# An antibody Fv against a transglycosylase SLT domain protein

Our target is a transglycosylase SLT domain-containing protein from Candidatus Sungbacteria, possibly just one domain of it.

Target sequence: MDVKEFAERTAREAGLRPDLIQNLIRCESEWKLDAKGDNGASYGILQFKAPTFALFSKKYGLEDLEIENPYHQIELASLMIRDGYIIHWKNCGKKLGLIK

Starting Fv, numbered sequentially along each chain: VH: QVQLQQSGAELVKPGASVKLSCKASGYTRYVPPAYWVKQRPGQGLEWIGEIDPKDGETNFNEKFKSKATLTVDKSSSTAYMQLSSLTSEDSAVYYCTRALTFHYWGQGTLVTVSA VL: DIQMTQSPASLSVSVGETVTITCRASENIGNQLAWYQQKQGKSPQLLVYAALLLPDGVPSRFSGSGSGTQYSLKINSLQSEDFGSYYCQHVDDDLSTFGGGTKLEIK

Co-folded model of the target and the binder:
Amino acid sequence: MDVKEFAERTAREAGLRPDLIQNLIRCESEWKLDAKGDNGASYGILQFKAPTFALFSKKYGLEDLEIENPYHQIELASLMIRDGYIIHWKNCGKKLGLIK
Amino acid sequence: QVQLQQSGAELVKPGASVKLSCKASGYTRYVPPAYWVKQRPGQGLEWIGEIDPKDGETNFNEKFKSKATLTVDKSSSTAYMQLSSLTSEDSAVYYCTRALTFHYWGQGTLVTVSA
Amino acid sequence: DIQMTQSPASLSVSVGETVTITCRASENIGNQLAWYQQKQGKSPQLLVYAALLLPDGVPSRFSGSGSGTQYSLKINSLQSEDFGSYYCQHVDDDLSTFGGGTKLEIK
Repeated sequence: MDVKEFAERTAREAGLRPDLIQNLIRCESEWKLDAKGDNGASYGILQFKAPTFALFSKKYGLEDLEIENPYHQIELASLMIRDGYIIHWKNCGKKLGLIK
Repeated sequence: QVQLQQSGAELVKPGASVKLSCKASGYTRYVPPAYWVKQRPGQGLEWIGEIDPKDGETNFNEKFKSKATLTVDKSSSTAYMQLSSLTSEDSAVYYCTRALTFHYWGQGTLVTVSA
Repeated sequence: DIQMTQSPASLSVSVGETVTITCRASENIGNQLAWYQQKQGKSPQLLVYAALLLPDGVPSRFSGSGSGTQYSLKINSLQSEDFGSYYCQHVDDDLSTFGGGTKLEIK
């Protein structure tokens, strides 16, 4: 399954608007799987910071997730967004009208 | 699709205990904590507490800490709430929910405490 | 413990009007706020999460706003199916608190 289809399906399964994760990915990395931001502190399709990724992976009992895997970033982000943790994407969240 | 099926209505006497159940289906990799909510007739929603199926850890609204006991059976994806020392104040509909933001609600279980 | 003060407690309005319901937290809750609709005899349903976000299937006439300690739910062009009770909730890992509710009645 390609990454765009996975993002849409994952959003639907979490009860989110179907394009929410796709729009966030476009803003964060323009779909670049190995994007690096914040002087290397942010990585991948959804620009996770390693400590944040580890913290929420542990929170959800998904400690086998790998930050380098774009599908894992999408899975973890969908759970975080469903639970109200959109603030971890503050800049793009504001641009997309998801954060005030 | 996620579904939460709660146990049937209960008619019980003051001083008794009752155990309510909430079976979750449709979750795949992650099963979120179970949350319980009380609603008395014509009144608002009160958060009772939560239990995380990962480790059985619980958190309670202090009001309910001595009233409710929460358990979970991970293999059947079923959460339980036992209400003890029942009084007429415990007569209510009890809902179970899942996830921090309550995207999914059970149908509710009516508990009636009557002499 | 965070307390949620919801107002008004009830509102009598006509179809087509615009309604605003407010919820004030006793301290900053960082947009960890949800809104629920409950129709008579039914389970509550999520309308808004993370203060601003609508789940799939919620009509666009509903919107959430606010930050810090003050939050609002707005219903534009009220429909007949929108009457019922509305609750805000502070969403937290350890403790959650509902507001007292707002009963929205037909005028």

Every structure and binding outcome here is a computational prediction, and none has been measured.

## Around the target's R82 and Y85

We begin with heavy A99E + light D93W, where predicted affinity improves over the starting design. Heavy A99, in CDR-H3, only rests against the target's R82, whereas glutamate adds a salt bridge. In CDR-L3, light W93 gives up the aspartate's salt bridge to target K59, packs against K59 and Y60, and keeps a hydrogen bond to Y85. Heavy T101 and light Q32 also gain hydrogen bonds, to target D83 and Y85 respectively. We cannot divide the credit between the substitutions, and both go into the running best.

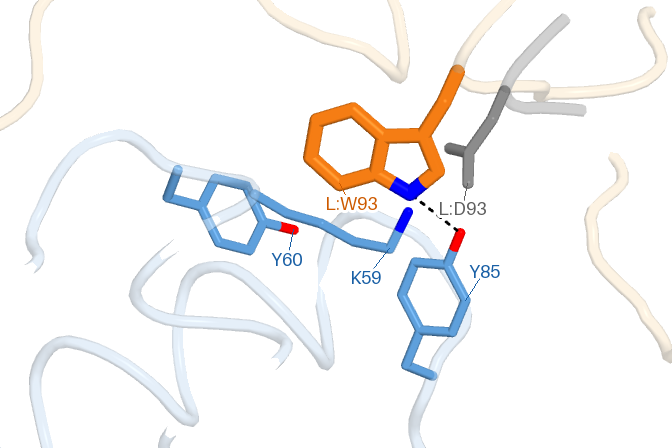
Light D93W beside target K59, Y60 and Y85, with the old side chain gray, the new one orange and target residues blue. These views use one predicted model apiece and draw its polar contacts as dashes; the text counts only contacts that most of the models share.

Now, when it comes to heavy E99D, predicted binding stays about where it is. Aspartate is one carbon shorter but still packs and pairs with target R82, although heavy T101 loses a hydrogen bond to D83. Either acid seems to serve, and we keep glutamate.

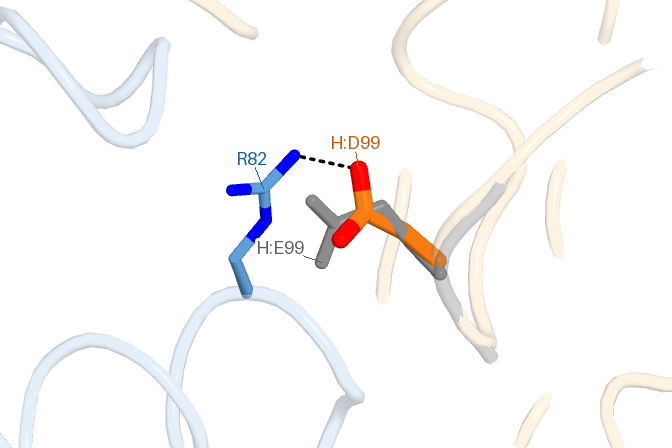
Heavy E99D with target R82.

The heavy R29Y variant, modelled with the target, is seemingly a weaker binder. This CDR-H1 arginine lies against target L62 and L65 and forms salt bridges with D64 and E75. Tyrosine merely packs on E75. Giving up both the charge pairs and the leucine contacts probably explains the drop, so arginine stays.

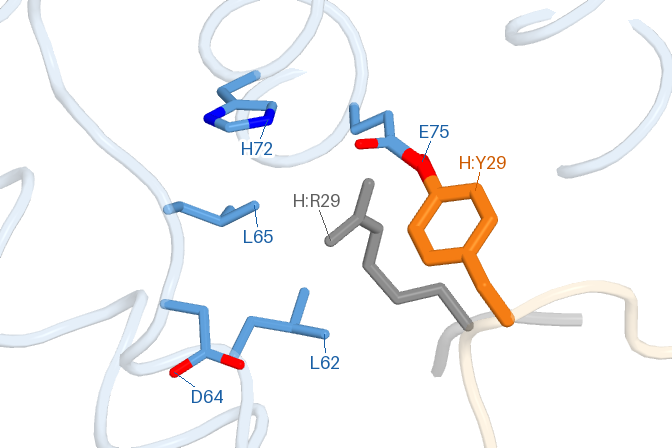
Heavy R29Y among target L62, D64, L65, H72 and E75.

When heavy E99L is introduced into the running best, predicted binding is greatly weakened. The complex cannot be modelled with confidence, so we have no new contacts to read. Leucine cannot form a salt bridge with target R82, and with aspartate tolerated, this suggests that the negative charge matters.

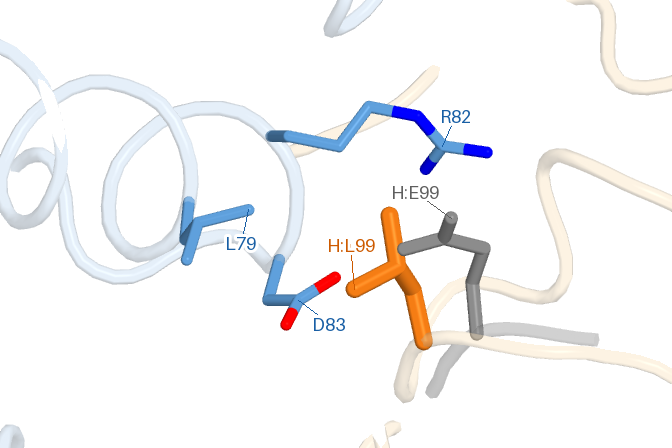
Heavy E99L near target L79, R82 and D83.

For light Q32R, computed affinity improves over the running best. The CDR-L1 glutamine packs on target Y85 and hydrogen-bonds to it. Arginine drops that bond but lies across both G84 and Y85. Broader packing may help, as may a positive charge near target D83, though no salt bridge appears. We carry light R32 forward.

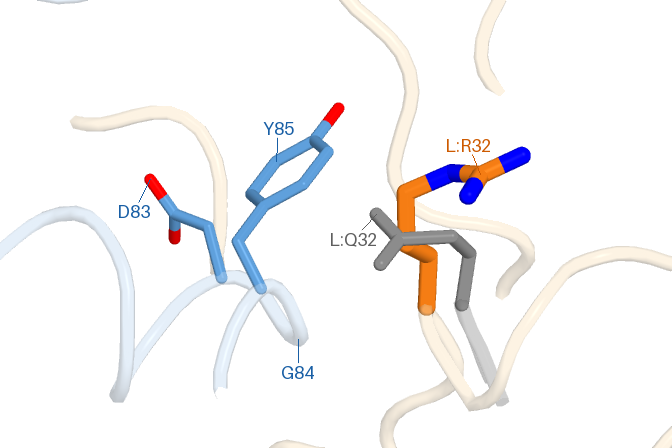
Light Q32R beside target D83, G84 and Y85.

## The heavy loops and their light-chain neighbours

With heavy R29W + light Y49F, predicted binding hardly moves. Tryptophan loses the salt bridges to target D64 and E75 but packs against L62, E75 and L79. In the framework, light F49 touches target L16 and R82 just as tyrosine does. Perhaps the large indole makes up in packing what it loses in charge, though the two substitutions could also be offsetting each other. Neither is kept.

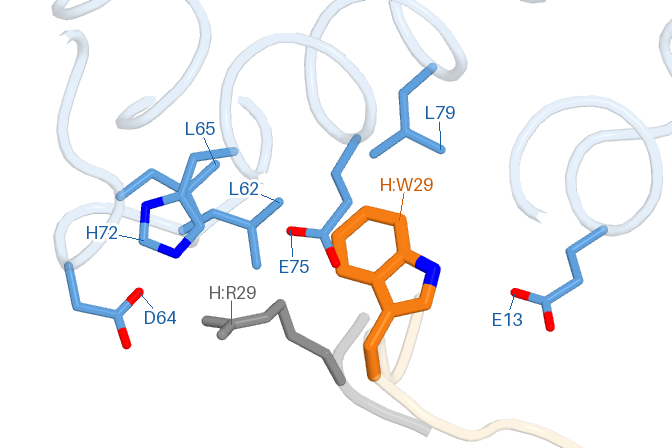
Heavy R29W with target residues including L62, D64, E75 and L79.

Modelled with the target, heavy E99D + light R32E appears to be a far weaker binder. No reliable arrangement emerges, so we cannot say what becomes of the contacts with target R82, G84 and Y85. Because heavy E99D alone is tolerated in an earlier design, suspicion falls on light E32, which could repel target D83. That remains an inference.

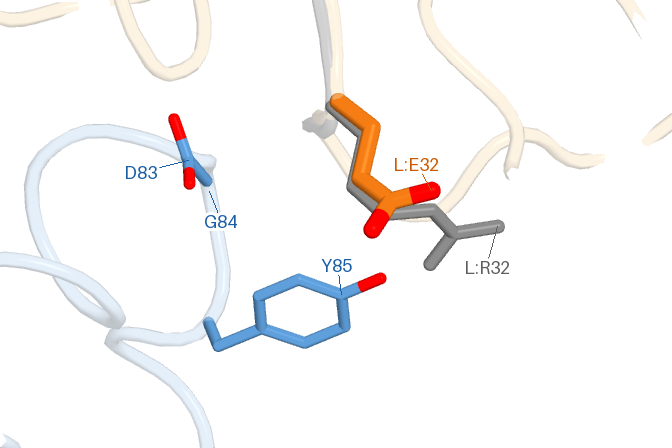
Light R32E, laid onto the earlier design's pose, near target D83, G84 and Y85.

Putting heavy E99Y + light L53Y into the running best weakens predicted binding sharply. Heavy Y99 packs on target L79 and R82, but the salt bridge is gone. In CDR-L2, light Y53 keeps leucine's contact with target L98 and adds a hydrogen bond to its backbone. Heavy R29 also slips off target L62 and L65. The result fits a need for an acid at heavy 99, although we cannot clear light Y53.

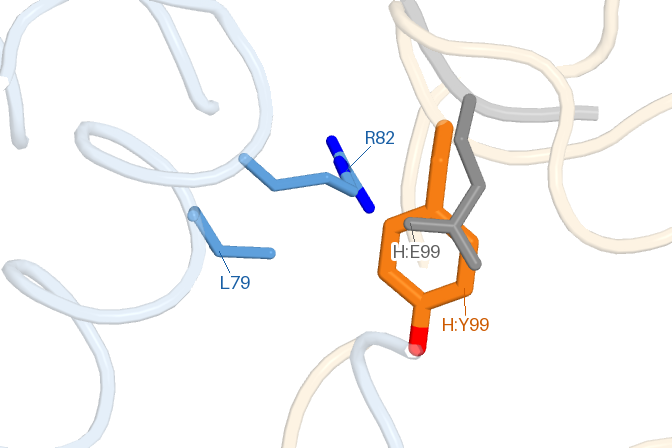
Heavy E99Y with target L79 and R82.

For heavy L100V, predicted affinity falls below the running best. Both side chains touch target D83, so little changes locally. The losses are in CDR-H1, where heavy R29 leaves target L62 and L65, and heavy Y30 leaves Y60. The shorter, branched valine may seat the heavy chain less well, and we retain leucine.

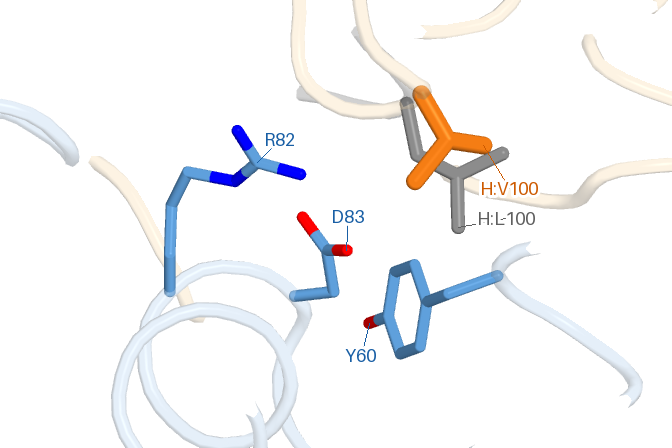
Heavy L100V near target Y60, R82 and D83.

Turning to light Y49H + light D56F, computed binding gets worse. Histidine preserves the packing on target L16 and R82 and adds a hydrogen bond to the R82 backbone. In CDR-L2, phenylalanine touches target P18, as aspartate does. Heavy R29 again loses its two leucine contacts, but the local contacts do not explain the decline. Both substitutions are set aside.

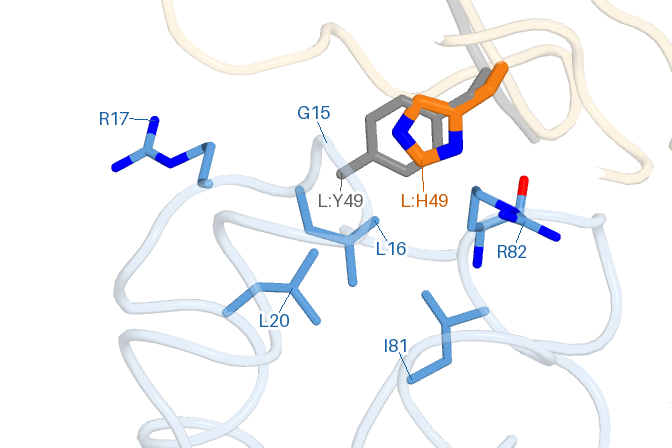
Light Y49H with target residues including L16, I81 and R82.

## The target's K59 and the centre of the interface

The light W93E variant is seemingly a stronger binder in the model. Tryptophan packs on target K59 and Y60, while glutamate forms a salt bridge with K59 and a hydrogen bond to Y85. The Fv shifts, giving heavy K54 a hydrogen bond to the target's K58 backbone and heavy L100 a backbone hydrogen bond to D83. It also brings heavy E99 close to the like-charged D83, apparently an affordable cost. So an acid seems to suit this lysine better than an aromatic ring does, even though tryptophan arrives in a pair that helps. Light E93 joins the running best.

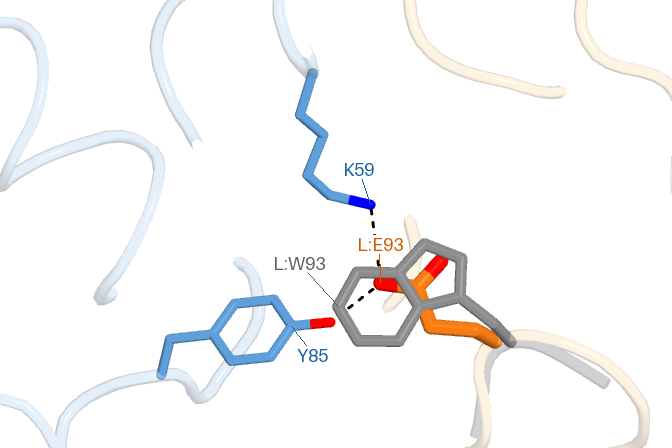
Light W93E with target K59 and Y85, the old binder laid onto the new pose.

When heavy L100S goes in, predicted binding is much weakened. Leucine now packs against target D83 and Y85, with a backbone hydrogen bond to D83. Serine hydrogen-bonds to R82 and D83 but supplies none of that packing. The Fv moves, heavy R29 loses target L62 and its D64 salt bridge, and heavy Y30 loses Y60. Taken with valine, this suggests that leucine's nonpolar bulk helps position the whole heavy chain.

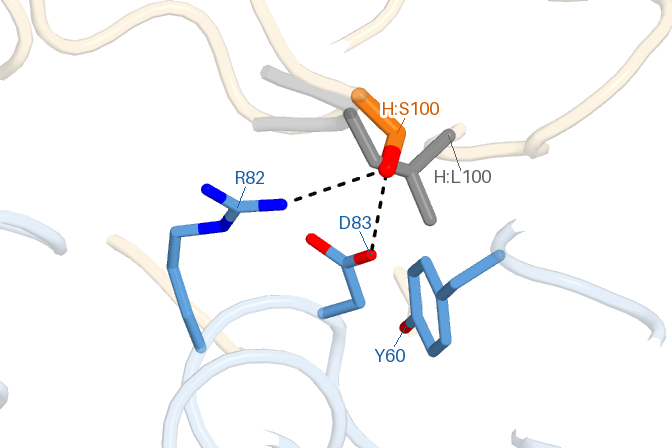
Heavy L100S near target Y60, R82 and D83, the old binder laid onto the new pose.

For light Y49L + light E93I, computed affinity drops far below the running best. Light 49 trades tyrosine's contact with target I81 for one with R82. Light I93 packs on target L55, F56 and K59 and makes backbone hydrogen bonds to K59 and Y85, but it has no charge to offer the lysine. As the Fv shifts, heavy Y30 comes away from target Y60 and L79. Either the lost salt bridge or the lost ring could be responsible, and neither substitution is kept.

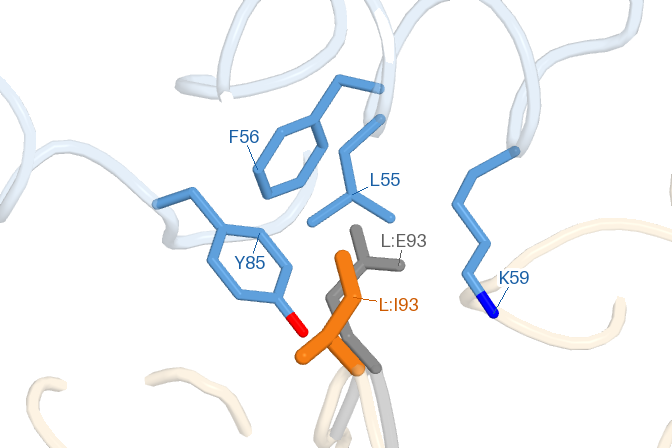
Light E93I with target L55, F56, K59 and Y85, the old binder laid onto the new pose.

## The CDR1 loops and the target's C-terminal side

Now for heavy A34S + light L33V, where predicted binding gets better. Neither of these CDR1 positions touches the target consistently, before or after. Elsewhere, light N31 gains a hydrogen bond to the target's G84 backbone and light S67 reaches K100, while light P55 loses a backbone hydrogen bond to R17. A subtle resettling of the loops is plausible, but the contacts cannot tell us which substitution matters. We carry both forward.

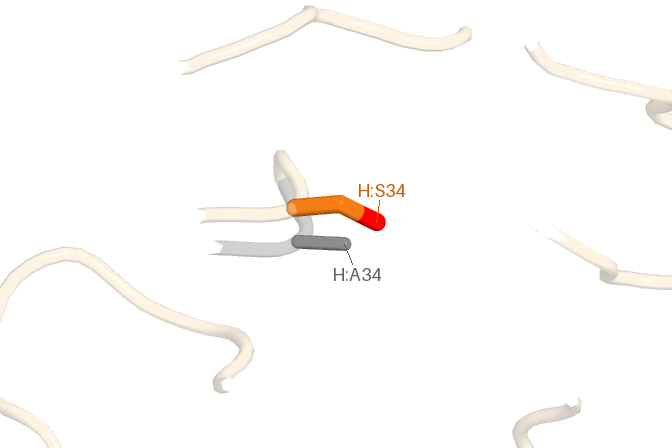
Heavy A34S, with no target residue close enough to be drawn.

The light Y49R variant, modelled in the complex, looks like a far weaker binder. Tyrosine rests on target I81. Arginine instead packs on R82 and hydrogen-bonds to the backbones of G15 and R82. Meanwhile, heavy H103 loses its own bond to the R82 backbone, and heavy L100 loses Y85. A positive charge beside the target's arginine may disturb the CDR-H3 contacts, so tyrosine remains.

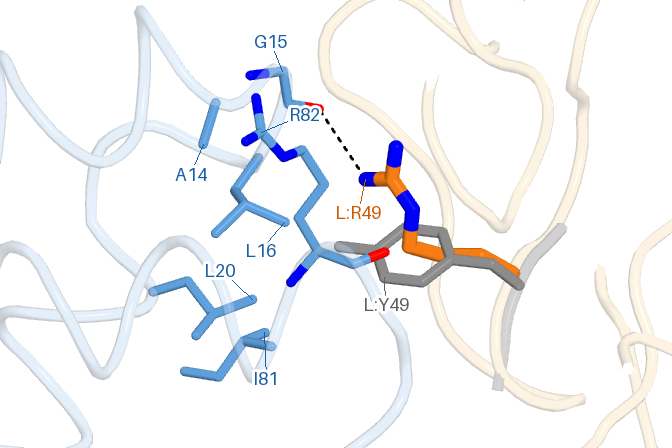
Light Y49R with target residues including G15, L16, I81 and R82.

When light L52W is introduced, predicted binding is weakened. This CDR-L2 leucine fits against target L98, I99 and K100, and tryptophan holds only the last two. Light S67 also loses target K100, and heavy L100 loses Y85. The indole is probably too bulky to sit as closely, so we stay with leucine.

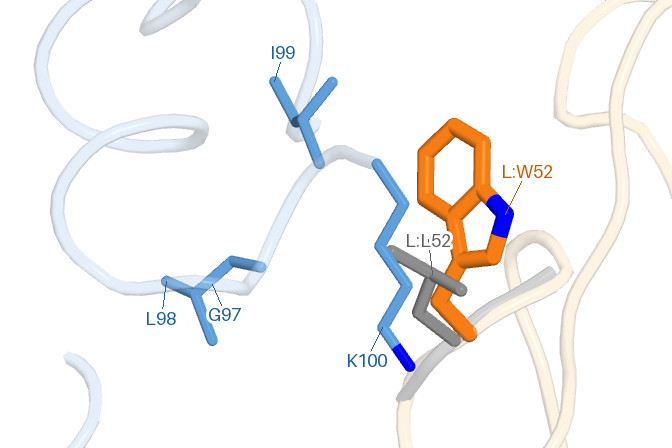
Light L52W beside target G97, L98, I99 and K100.

For heavy H103D, predicted affinity is greatly diminished versus the running best. The CDR-H3 histidine packs on target R82 and hydrogen-bonds to its backbone. Aspartate replaces both contacts with a salt bridge, and the Fv shifts. Heavy E50 and D55 find target K59 and K58, but heavy T101 loses the R82 backbone and heavy L100 loses Y85. With heavy E99 already answering the arginine's charge, a second acid seems a poor exchange for histidine's fit.

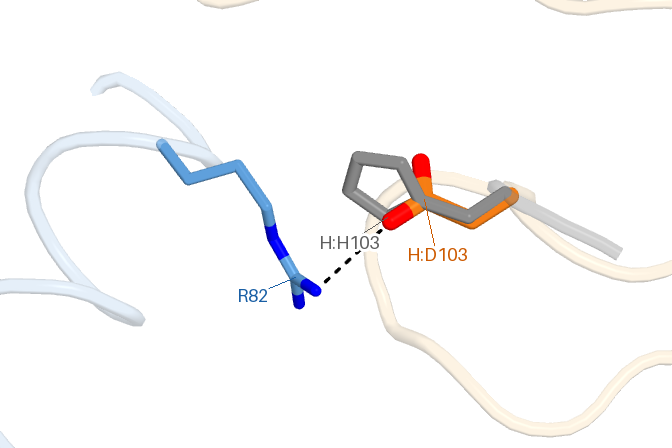
Heavy H103D with target R82, the old binder laid onto the new pose.

## What this target wants

The best candidate overall carries heavy A34S + heavy A99E + light Q32R + light L33V + light D93E. It is predicted to bind far better than the starting design, and its interface is modelled with confidence.

Its sequence: VH: QVQLQQSGAELVKPGASVKLSCKASGYTRYVPPSYWVKQRPGQGLEWIGEIDPKDGETNFNEKFKSKATLTVDKSSSTAYMQLSSLTSEDSAVYYCTRELTFHYWGQGTLVTVSA VL: DIQMTQSPASLSVSVGETVTITCRASENIGNRVAWYQQKQGKSPQLLVYAALLLPDGVPSRFSGSGSGTQYSLKINSLQSEDFGSYYCQHVDEDLSTFGGGTKLEIK

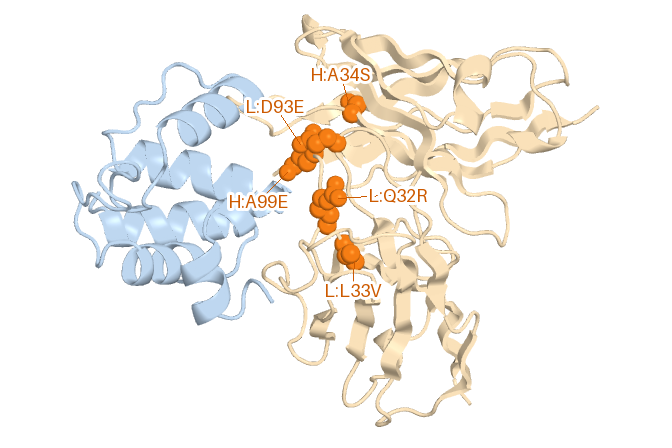
The whole final complex, with the target pale blue, the binder pale orange and side chains that differ from the start shown as orange spheres.

The predictions centre on the target's stretch from R82 to Y85. They favor an acid at heavy 99 to pair with R82, heavy T101 and H103 to hold its backbone, and leucine at heavy 100 to cover D83 and Y85. Nearby, they prefer arginine to glutamine at light 32, although it has no steady contact in the final model.

On one flank, they favor glutamate at light 93 for target K59 and Y85, and arginine at heavy 29 for D64 and E75, with tryptophan a possible alternative there. Heavy Y30 covers target Y60 and L79. On the other flank, they favor tyrosine or perhaps phenylalanine at light 49, and leucine at light 52 against the target's C-terminus.

The predictions argue against removing the charge at heavy 99, shrinking heavy 100, enlarging light 52, or placing arginine at light 49, aspartate at heavy 103 or, probably, an acid at light 32. In these models, a new hydrogen bond or salt bridge is a poor bargain when it costs the contacts that seat the surrounding loops.